The target was small ribosomal subunit protein bS6 from Candidatus Roizmanbacteria: MNVYEIAFITADDKAQEQKIVEDIITQHKGKVTQKNDWGERQFVYRMAHLSKGYYYIWNFTIEPDQLFELKKRLNITEQVVRYLILKVD

The starting binder was a nanobody, numbered here sequentially along its chain: QVQLVESGGGLVQAGDSLRLSCAASGRTSSLIDMAWFRQAPGKEREFVAAILPELGLAYYADSVRGRFTISKDNAKNTVNLRMNSLKSEDTAIYYCAASTGFPDRDGTRPSLYNYWGQGTQVTVSS

Structure prediction before any mutation:
Amino acid sequence: MNVYEIAFITADDKAQEQKIVEDIITQHKGKVTQKNDWGERQFVYRMAHLSKGYYYIWNFTIEPDQLFELKKRLNITEQVVRYLILKVD
Amino acid sequence: QVQLVESGGGLVQAGDSLRLSCAASGRTSSLIDMAWFRQAPGKEREFVAAILPELGLAYYADSVRGRFTISKDNAKNTVNLRMNSLKSEDTAIYYCAASTGFPDRDGTRPSLYNYWGQGTQVTVSS
Repeated sequence: MNVYEIAFITADDKAQEQKIVEDIITQHKGKVTQKNDWGERQFVYRMAHLSKGYYYIWNFTIEPDQLFELKKRLNITEQVVRYLILKVD
Repeated sequence: QVQLVESGGGLVQAGDSLRLSCAASGRTSSLIDMAWFRQAPGKEREFVAAILPELGLAYYADSVRGRFTISKDNAKNTVNLRMNSLKSEDTAIYYCAASTGFPDRDGTRPSLYNYWGQGTQVTVSS
């Protein structure tokens, strides 16, 4: 198990959208360990025809061999406007 | 590793505008966050603005919101701070900073940043 941070952005501040991301992590045998909510932010540039989004920074654990499949699933998840995952050392 | 060099400081009058630039070189592909801090005489270094280009995010200290604009020029690998409607309280040494990780919830602590420039002086006369 390695520790990672994910920053992800949704169009709306709905509990369902956060649950979708948490469920995807759980489906890949990961566990969300900390949730931080940055709230609504204006984009520097338009993304997916939006000028604003809701930002979340979560810590989670997952086996490294599951990370590629997790990213593949996030890439097709329409509720997630953008995401970035960093390993925590 | 990563070197940051600020430019564009100087002496201006209140109400003037000024543009600061920060050139990044070295292993810059690992940078997630770039920011401007400032330090006035006798004060602690304080947050001014930050940009997370990969996330499309920019944010500002309350004291500069609406007057300052942070932006990144990916072609030149530079981060700029356009400062409009300058006030005497904006007088400070301005520092460019960069991080390889996400900021904490408020994103404004200097300890979150791995790399620092040498600073450029901005002086606003009344």

Every structure and every effect on binding described here was computed, not measured.

The first candidate carried F102R in CDR3 and was far inferior by the score to the starting design, the initial baseline. F102 had rested against the target's strand residues E5, A7, L84 and L86, whereas with arginine no reliable binding pose emerged. Although E5 offered an opposite charge, the rest of this patch was nonpolar and probably a poor home for a charged group.

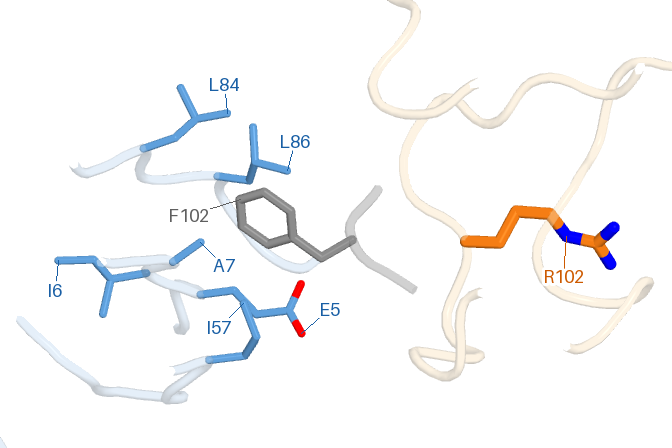
F102R overlaid on the baseline pose near target E5, A7, L84 and L86, with the old side chain gray, the new one orange and target residues blue. Throughout, dashed lines are the polar contacts of just the one model drawn; the text goes by what most predictions agree on, which may be fewer bonds.

Pairing E54S with A58V in CDR2 gave an inferior score. E54 had made a backbone hydrogen bond to the target's R82, and A58 had only grazed target Q42 and V44. The candidate could not be placed with confidence, and the effects of the two mutations could not be separated.

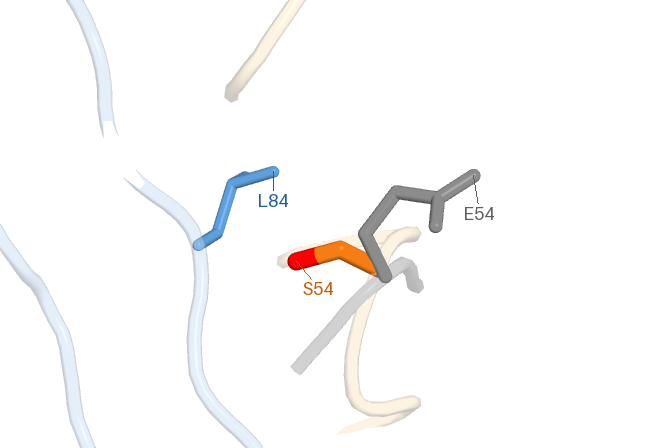
E54S overlaid on the baseline pose, beside target L84.

L57T, also in CDR2, scored as far inferior. The leucine had packed against target W38, R41 and Y55, and without it the prediction settled on no dependable pose. Threonine is shorter and more polar, so it likely could not cover those aromatic rings as leucine had.

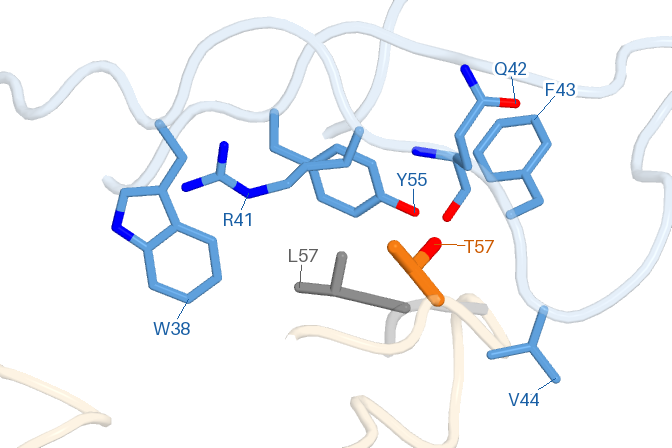
L57T overlaid on the baseline pose, among target W38, R41 and Y55.

A58P in CDR2 together with D104Y in CDR3 was far inferior by the score, and left the pose uncertain. The original residues had been marginal contacts, A58 with target Q42 and V44 and D104 with target W38, so lost packing explained little. Proline may have strained its loop, or tyrosine may have been too bulky.

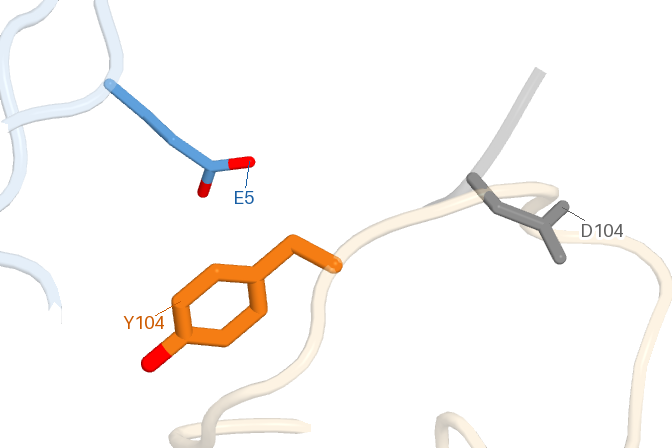
D104Y overlaid on the baseline pose, near target E5.

With L55P in CDR2, the score was far inferior to the baseline's. L55 had packed on target A7 and formed a backbone hydrogen bond to target Y55. Proline has less reach, restricts the backbone and lacks an amide hydrogen, any of which might explain why no trustworthy pose was found.

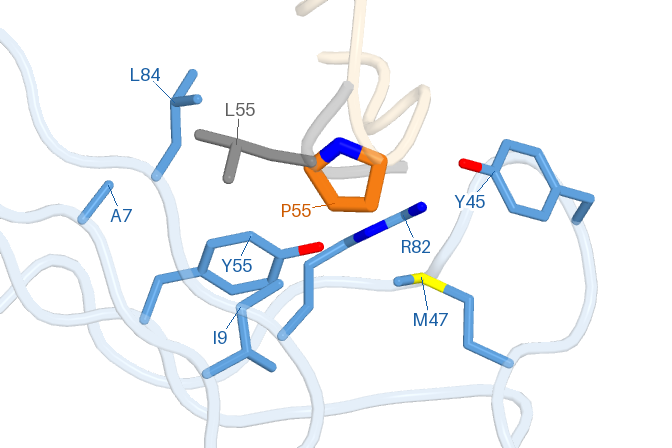
L55P overlaid on the baseline pose, near target A7, Y55 and L84.

The combination of G56Y in CDR2 and F102I in CDR3 proved superior by the score, and both mutations entered the baseline. Y56 kept glycine's backbone-to-backbone hydrogen bond with target V44 and added packing on target F43, Y45, M47 and R82. I102 retained target E5, L84 and L86 while exchanging A7 for W38. The pose shifted, bringing the binder's I32, in CDR1, and L55 against target L84. Covering more nonpolar surface plausibly helped, though neither mutation could be credited alone.

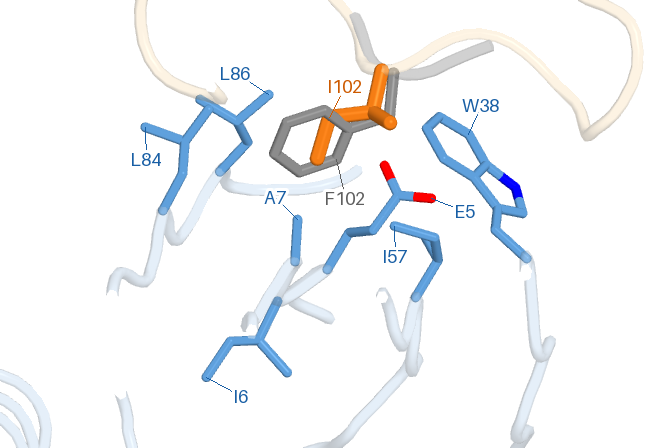
F102I among target E5, A7, W38, L84 and L86.

Against this new baseline, L55F was far inferior by the score. Leucine now lay against both A7 and L84 of the target while keeping its backbone bond to target Y55, but the phenylalanine candidate had no convincing pose. Since the ring was also hydrophobic, the likely problem was size or shape.

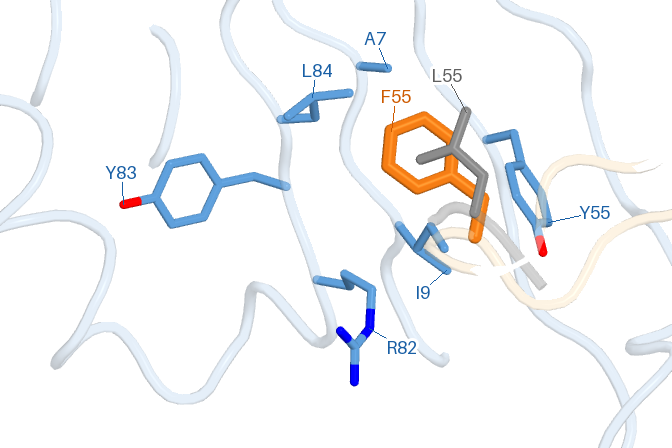
L55F near target A7, I9, Y55 and L84.

Y56G combined with L57F produced a far inferior score and no reliable pose. The first mutation removed the side chain that had covered target F43, Y45, M47 and R82, and the second put a rigid ring where leucine had met target W38, R41 and Y55. Lost packing and crowding were both possible causes.

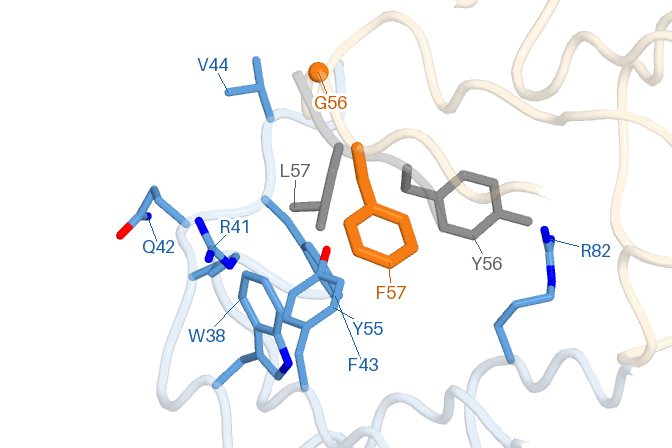
L57F and Y56G near target W38, R41, F43, Y55 and R82.

The score rated L55M inferior to the baseline. In a shifted pose, methionine packed on target Y55 but lost leucine's contacts with target A7 and L84, along with the backbone hydrogen bond. Taken with proline and phenylalanine, this suggested that the site favored leucine's branched shape over nonpolar side chains in general.

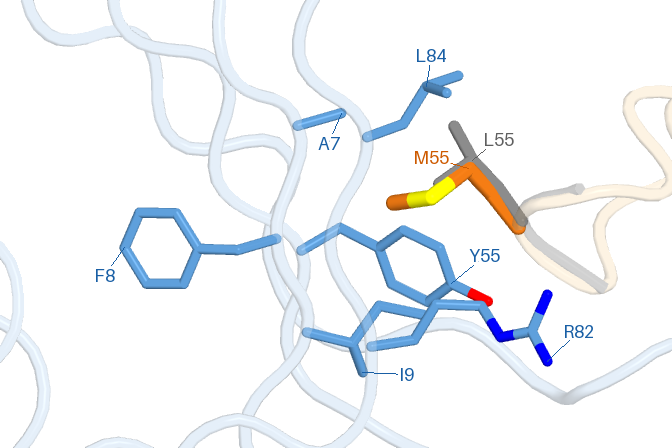
L55M near target A7, Y55 and L84.

E54W in CDR2 and R105K in CDR3 together earned a superior score and were carried forward. W54 gave up glutamate's salt bridge with target R82 but kept the backbone hydrogen bond, packed on target R82 and L84, and hydrogen-bonded to the backbone of target Y83. Tryptophan can play both roles because its broad ring carries an NH donor.

K105 packed on target W38 as arginine had, but without the close approach to the like charge of target R41. Elsewhere, the binder's D106 gained a salt bridge with that R41, and its A58 settled against target V44. Added packing and eased repulsion may each have contributed.

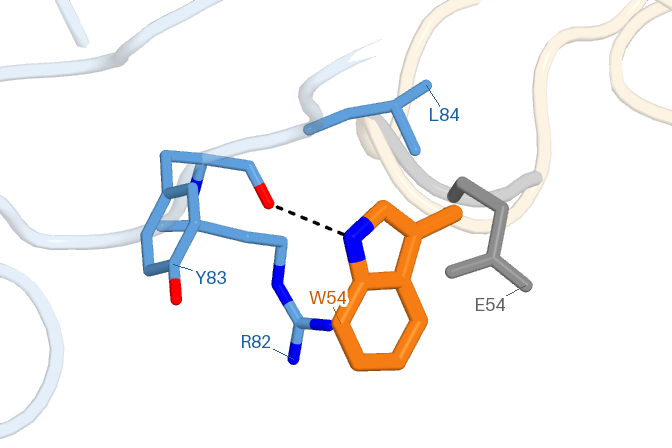
E54W beside target R82, Y83 and L84.

A candidate bearing Y56R and I102D was far inferior by the score. Y56 had been packing on target F43, Y45, R46, M47 and R82, and I102 on target E5, W38, L84 and L86. No credible pose remained. Each mutation introduced a charge into a largely nonpolar site and near a like charge, so either could have been responsible.

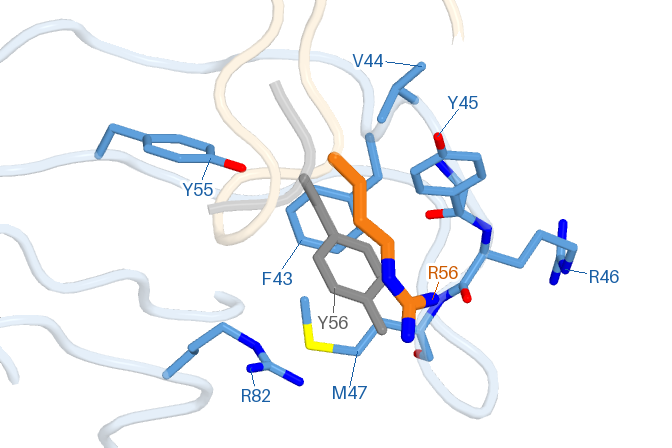
Y56R overlaid on the baseline pose, near target F43, Y45, R46, M47 and R82.

L55M with Y56W also came out far inferior by the score. M55 kept target A7 and the backbone bond to target Y55, and packed on that tyrosine, but lost target L84. W56 traded target R46 for V81 while keeping tyrosine's other contacts, and the binder's W54 lost its hydrogen bond to target Y83. The larger ring may have disturbed the loop, but methionine had already been unfavorable alone.

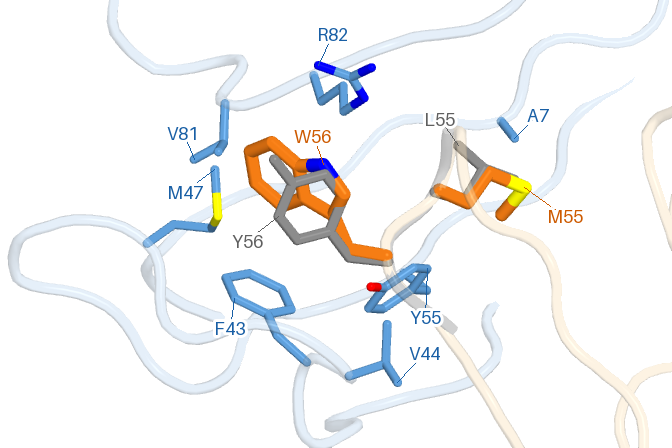
Y56W and L55M near target A7, F43, M47, Y55, V81 and R82.

G101R in CDR3 left the score essentially level, and the baseline kept its glycine. Both residues merely brushed target L86. The arginine was probably free to reach solvent, where a charge would cost little and add little.

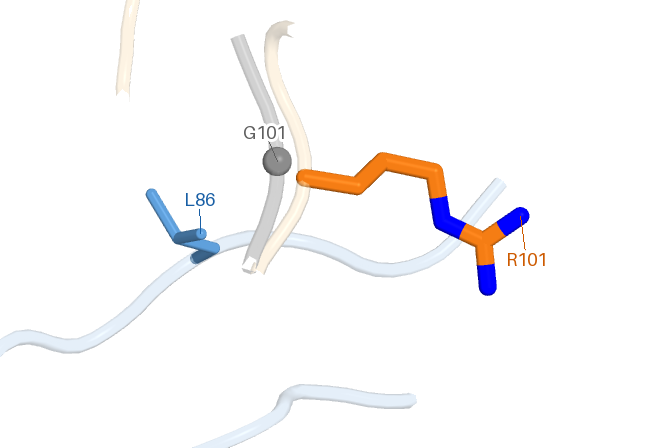
G101R beside target L86.

For I102K with D104M, the score was far inferior. K102 packed only on target E5, losing isoleucine's contacts with target W38, L84 and L86, while M104 skimmed target W38 as aspartate had. The binder also lost the packing of I32 on target L84 and the salt bridge from D106 to target R41. The pattern pointed to charge at binder position 102 again, although lysine was not tested alone.

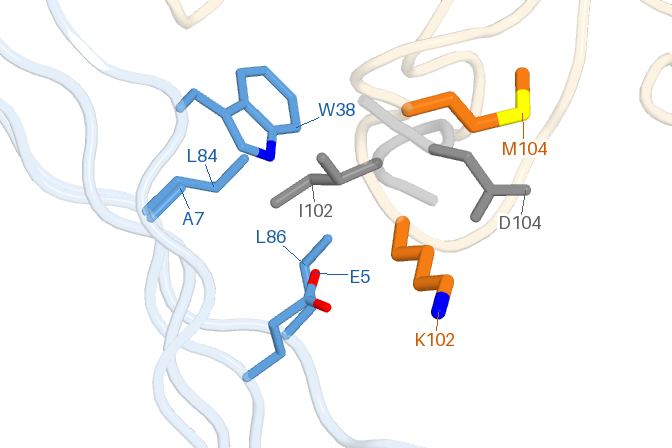
I102K and D104M near target E5, W38, L84 and L86.

Y56L was superior by the score and became part of the baseline. Leucine preserved the packing on target F43, Y45 and M47 and the backbone bond with target V44. It dropped tyrosine's contacts with target R46 and R82, and the binder's W54 no longer packed on target L84. The contacts alone did not explain the gain, but a compact hydrophobic side chain may have fitted this target loop more comfortably.

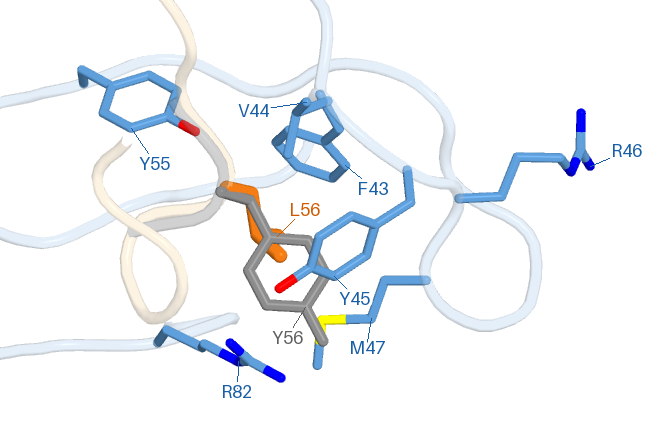
Y56L near target F43, V44, Y45 and M47.

Introducing P103N and G107D into CDR3 made the candidate far inferior by the score. P103 had only lightly touched target W38, and G107, like both replacements, had no consistent target contact. Yet the pose shifted, separating the binder's I102 from target L84 and its K105 from target W38. Proline and glycine both have unusual backbone preferences, so one or both may have shaped the loop that presented those side chains.

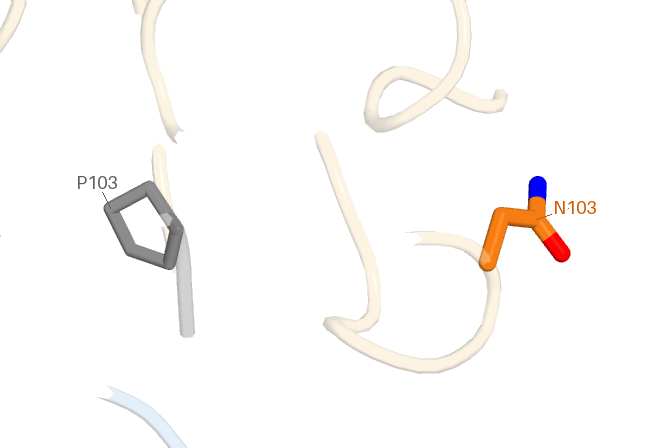
P103N, with the baseline binder overlaid on the new pose and no target residue near enough to draw.

L55M plus K105F scored far inferior to the baseline, with no dependable pose. L55 had supplied packing on target A7 and L84 and a backbone bond to target Y55, while K105 had packed on target W38 and made a backbone hydrogen bond to target R41. Given methionine's earlier showing, the loss could not be assigned to phenylalanine alone.

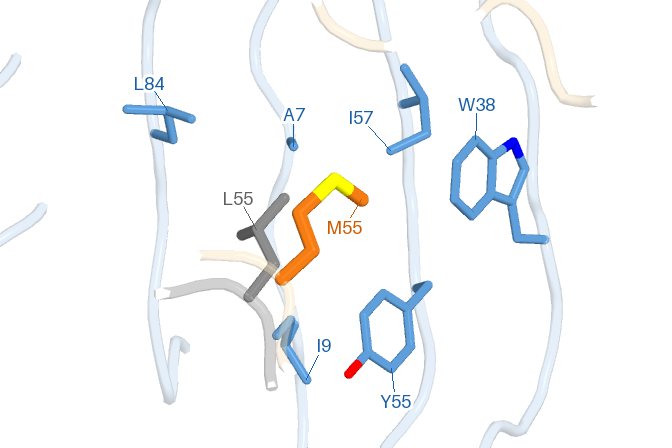
L55M near target A7, W38, Y55 and L84.

I102W was inferior by the score. Tryptophan kept isoleucine's contacts with target W38, L84 and L86, added target E5, I6, A7 and I57, and hydrogen-bonded to E5. The binder's W54 also regained target L84. These gains did not account for the outcome; perhaps the large ring fitted only with some strain. Touching more of the target did not guarantee stronger predicted binding.

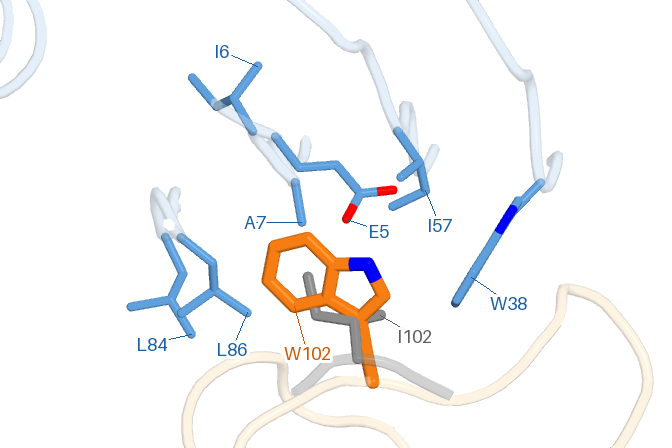
I102W among target E5, I6, A7, W38, I57, L84 and L86.

The best design overall carried E54W, G56L, F102I and R105K. It was far superior by the score to the starting nanobody, with a confidently predicted interface, and its sequence was: QVQLVESGGGLVQAGDSLRLSCAASGRTSSLIDMAWFRQAPGKEREFVAAILPWLLLAYYADSVRGRFTISKDNAKNTVNLRMNSLKSEDTAIYYCAASTGIPDKDGTRPSLYNYWGQGTQVTVSS

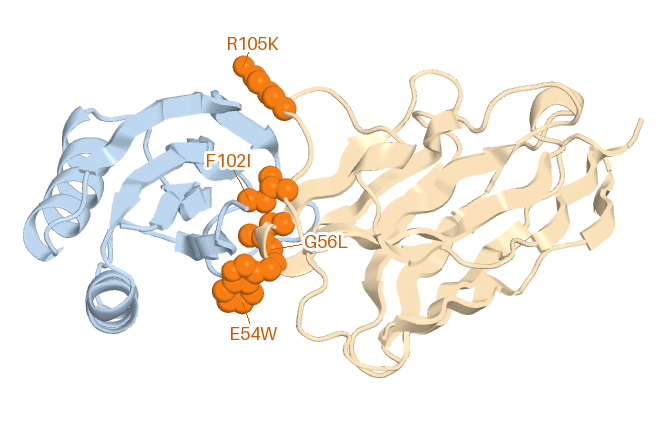
The final complex, with the target pale blue, the binder pale orange and side chains that differ from the start shown as orange spheres.

On this target, the predictions favored hydrophobic side chains of well-matched size, supported by backbone hydrogen bonds. CDR2 carried much of the interface. The preferred residues there were leucine at 55 against target A7 and L84, leucine at 56 against target F43, Y45 and M47, and leucine at 57 against target W38, R41 and Y55. Tryptophan at binder position 54, introduced together with K105, suited target R82 and Y83. Backbone bonds from binder positions 54, 55 and 56 tied the loop to target R82, Y55 and V44, respectively.

In CDR3, the predictions favored a moderately sized nonpolar residue, such as isoleucine, at 102 over target W38, L84 and L86. The binder's K105 lay on target W38, and its D106 offered an opposite charge to target R41. The binder's I32, A58 and Y59 completed the packing on target L84, V44 and W38, respectively.

The predictions disfavored charge or tryptophan at binder position 102, proline, phenylalanine or methionine at 55, and threonine at 57. Evidence from paired mutations was less certain, but argued against arginine or tryptophan at 56, phenylalanine at 57, and replacing the binder's P103 and G107 together.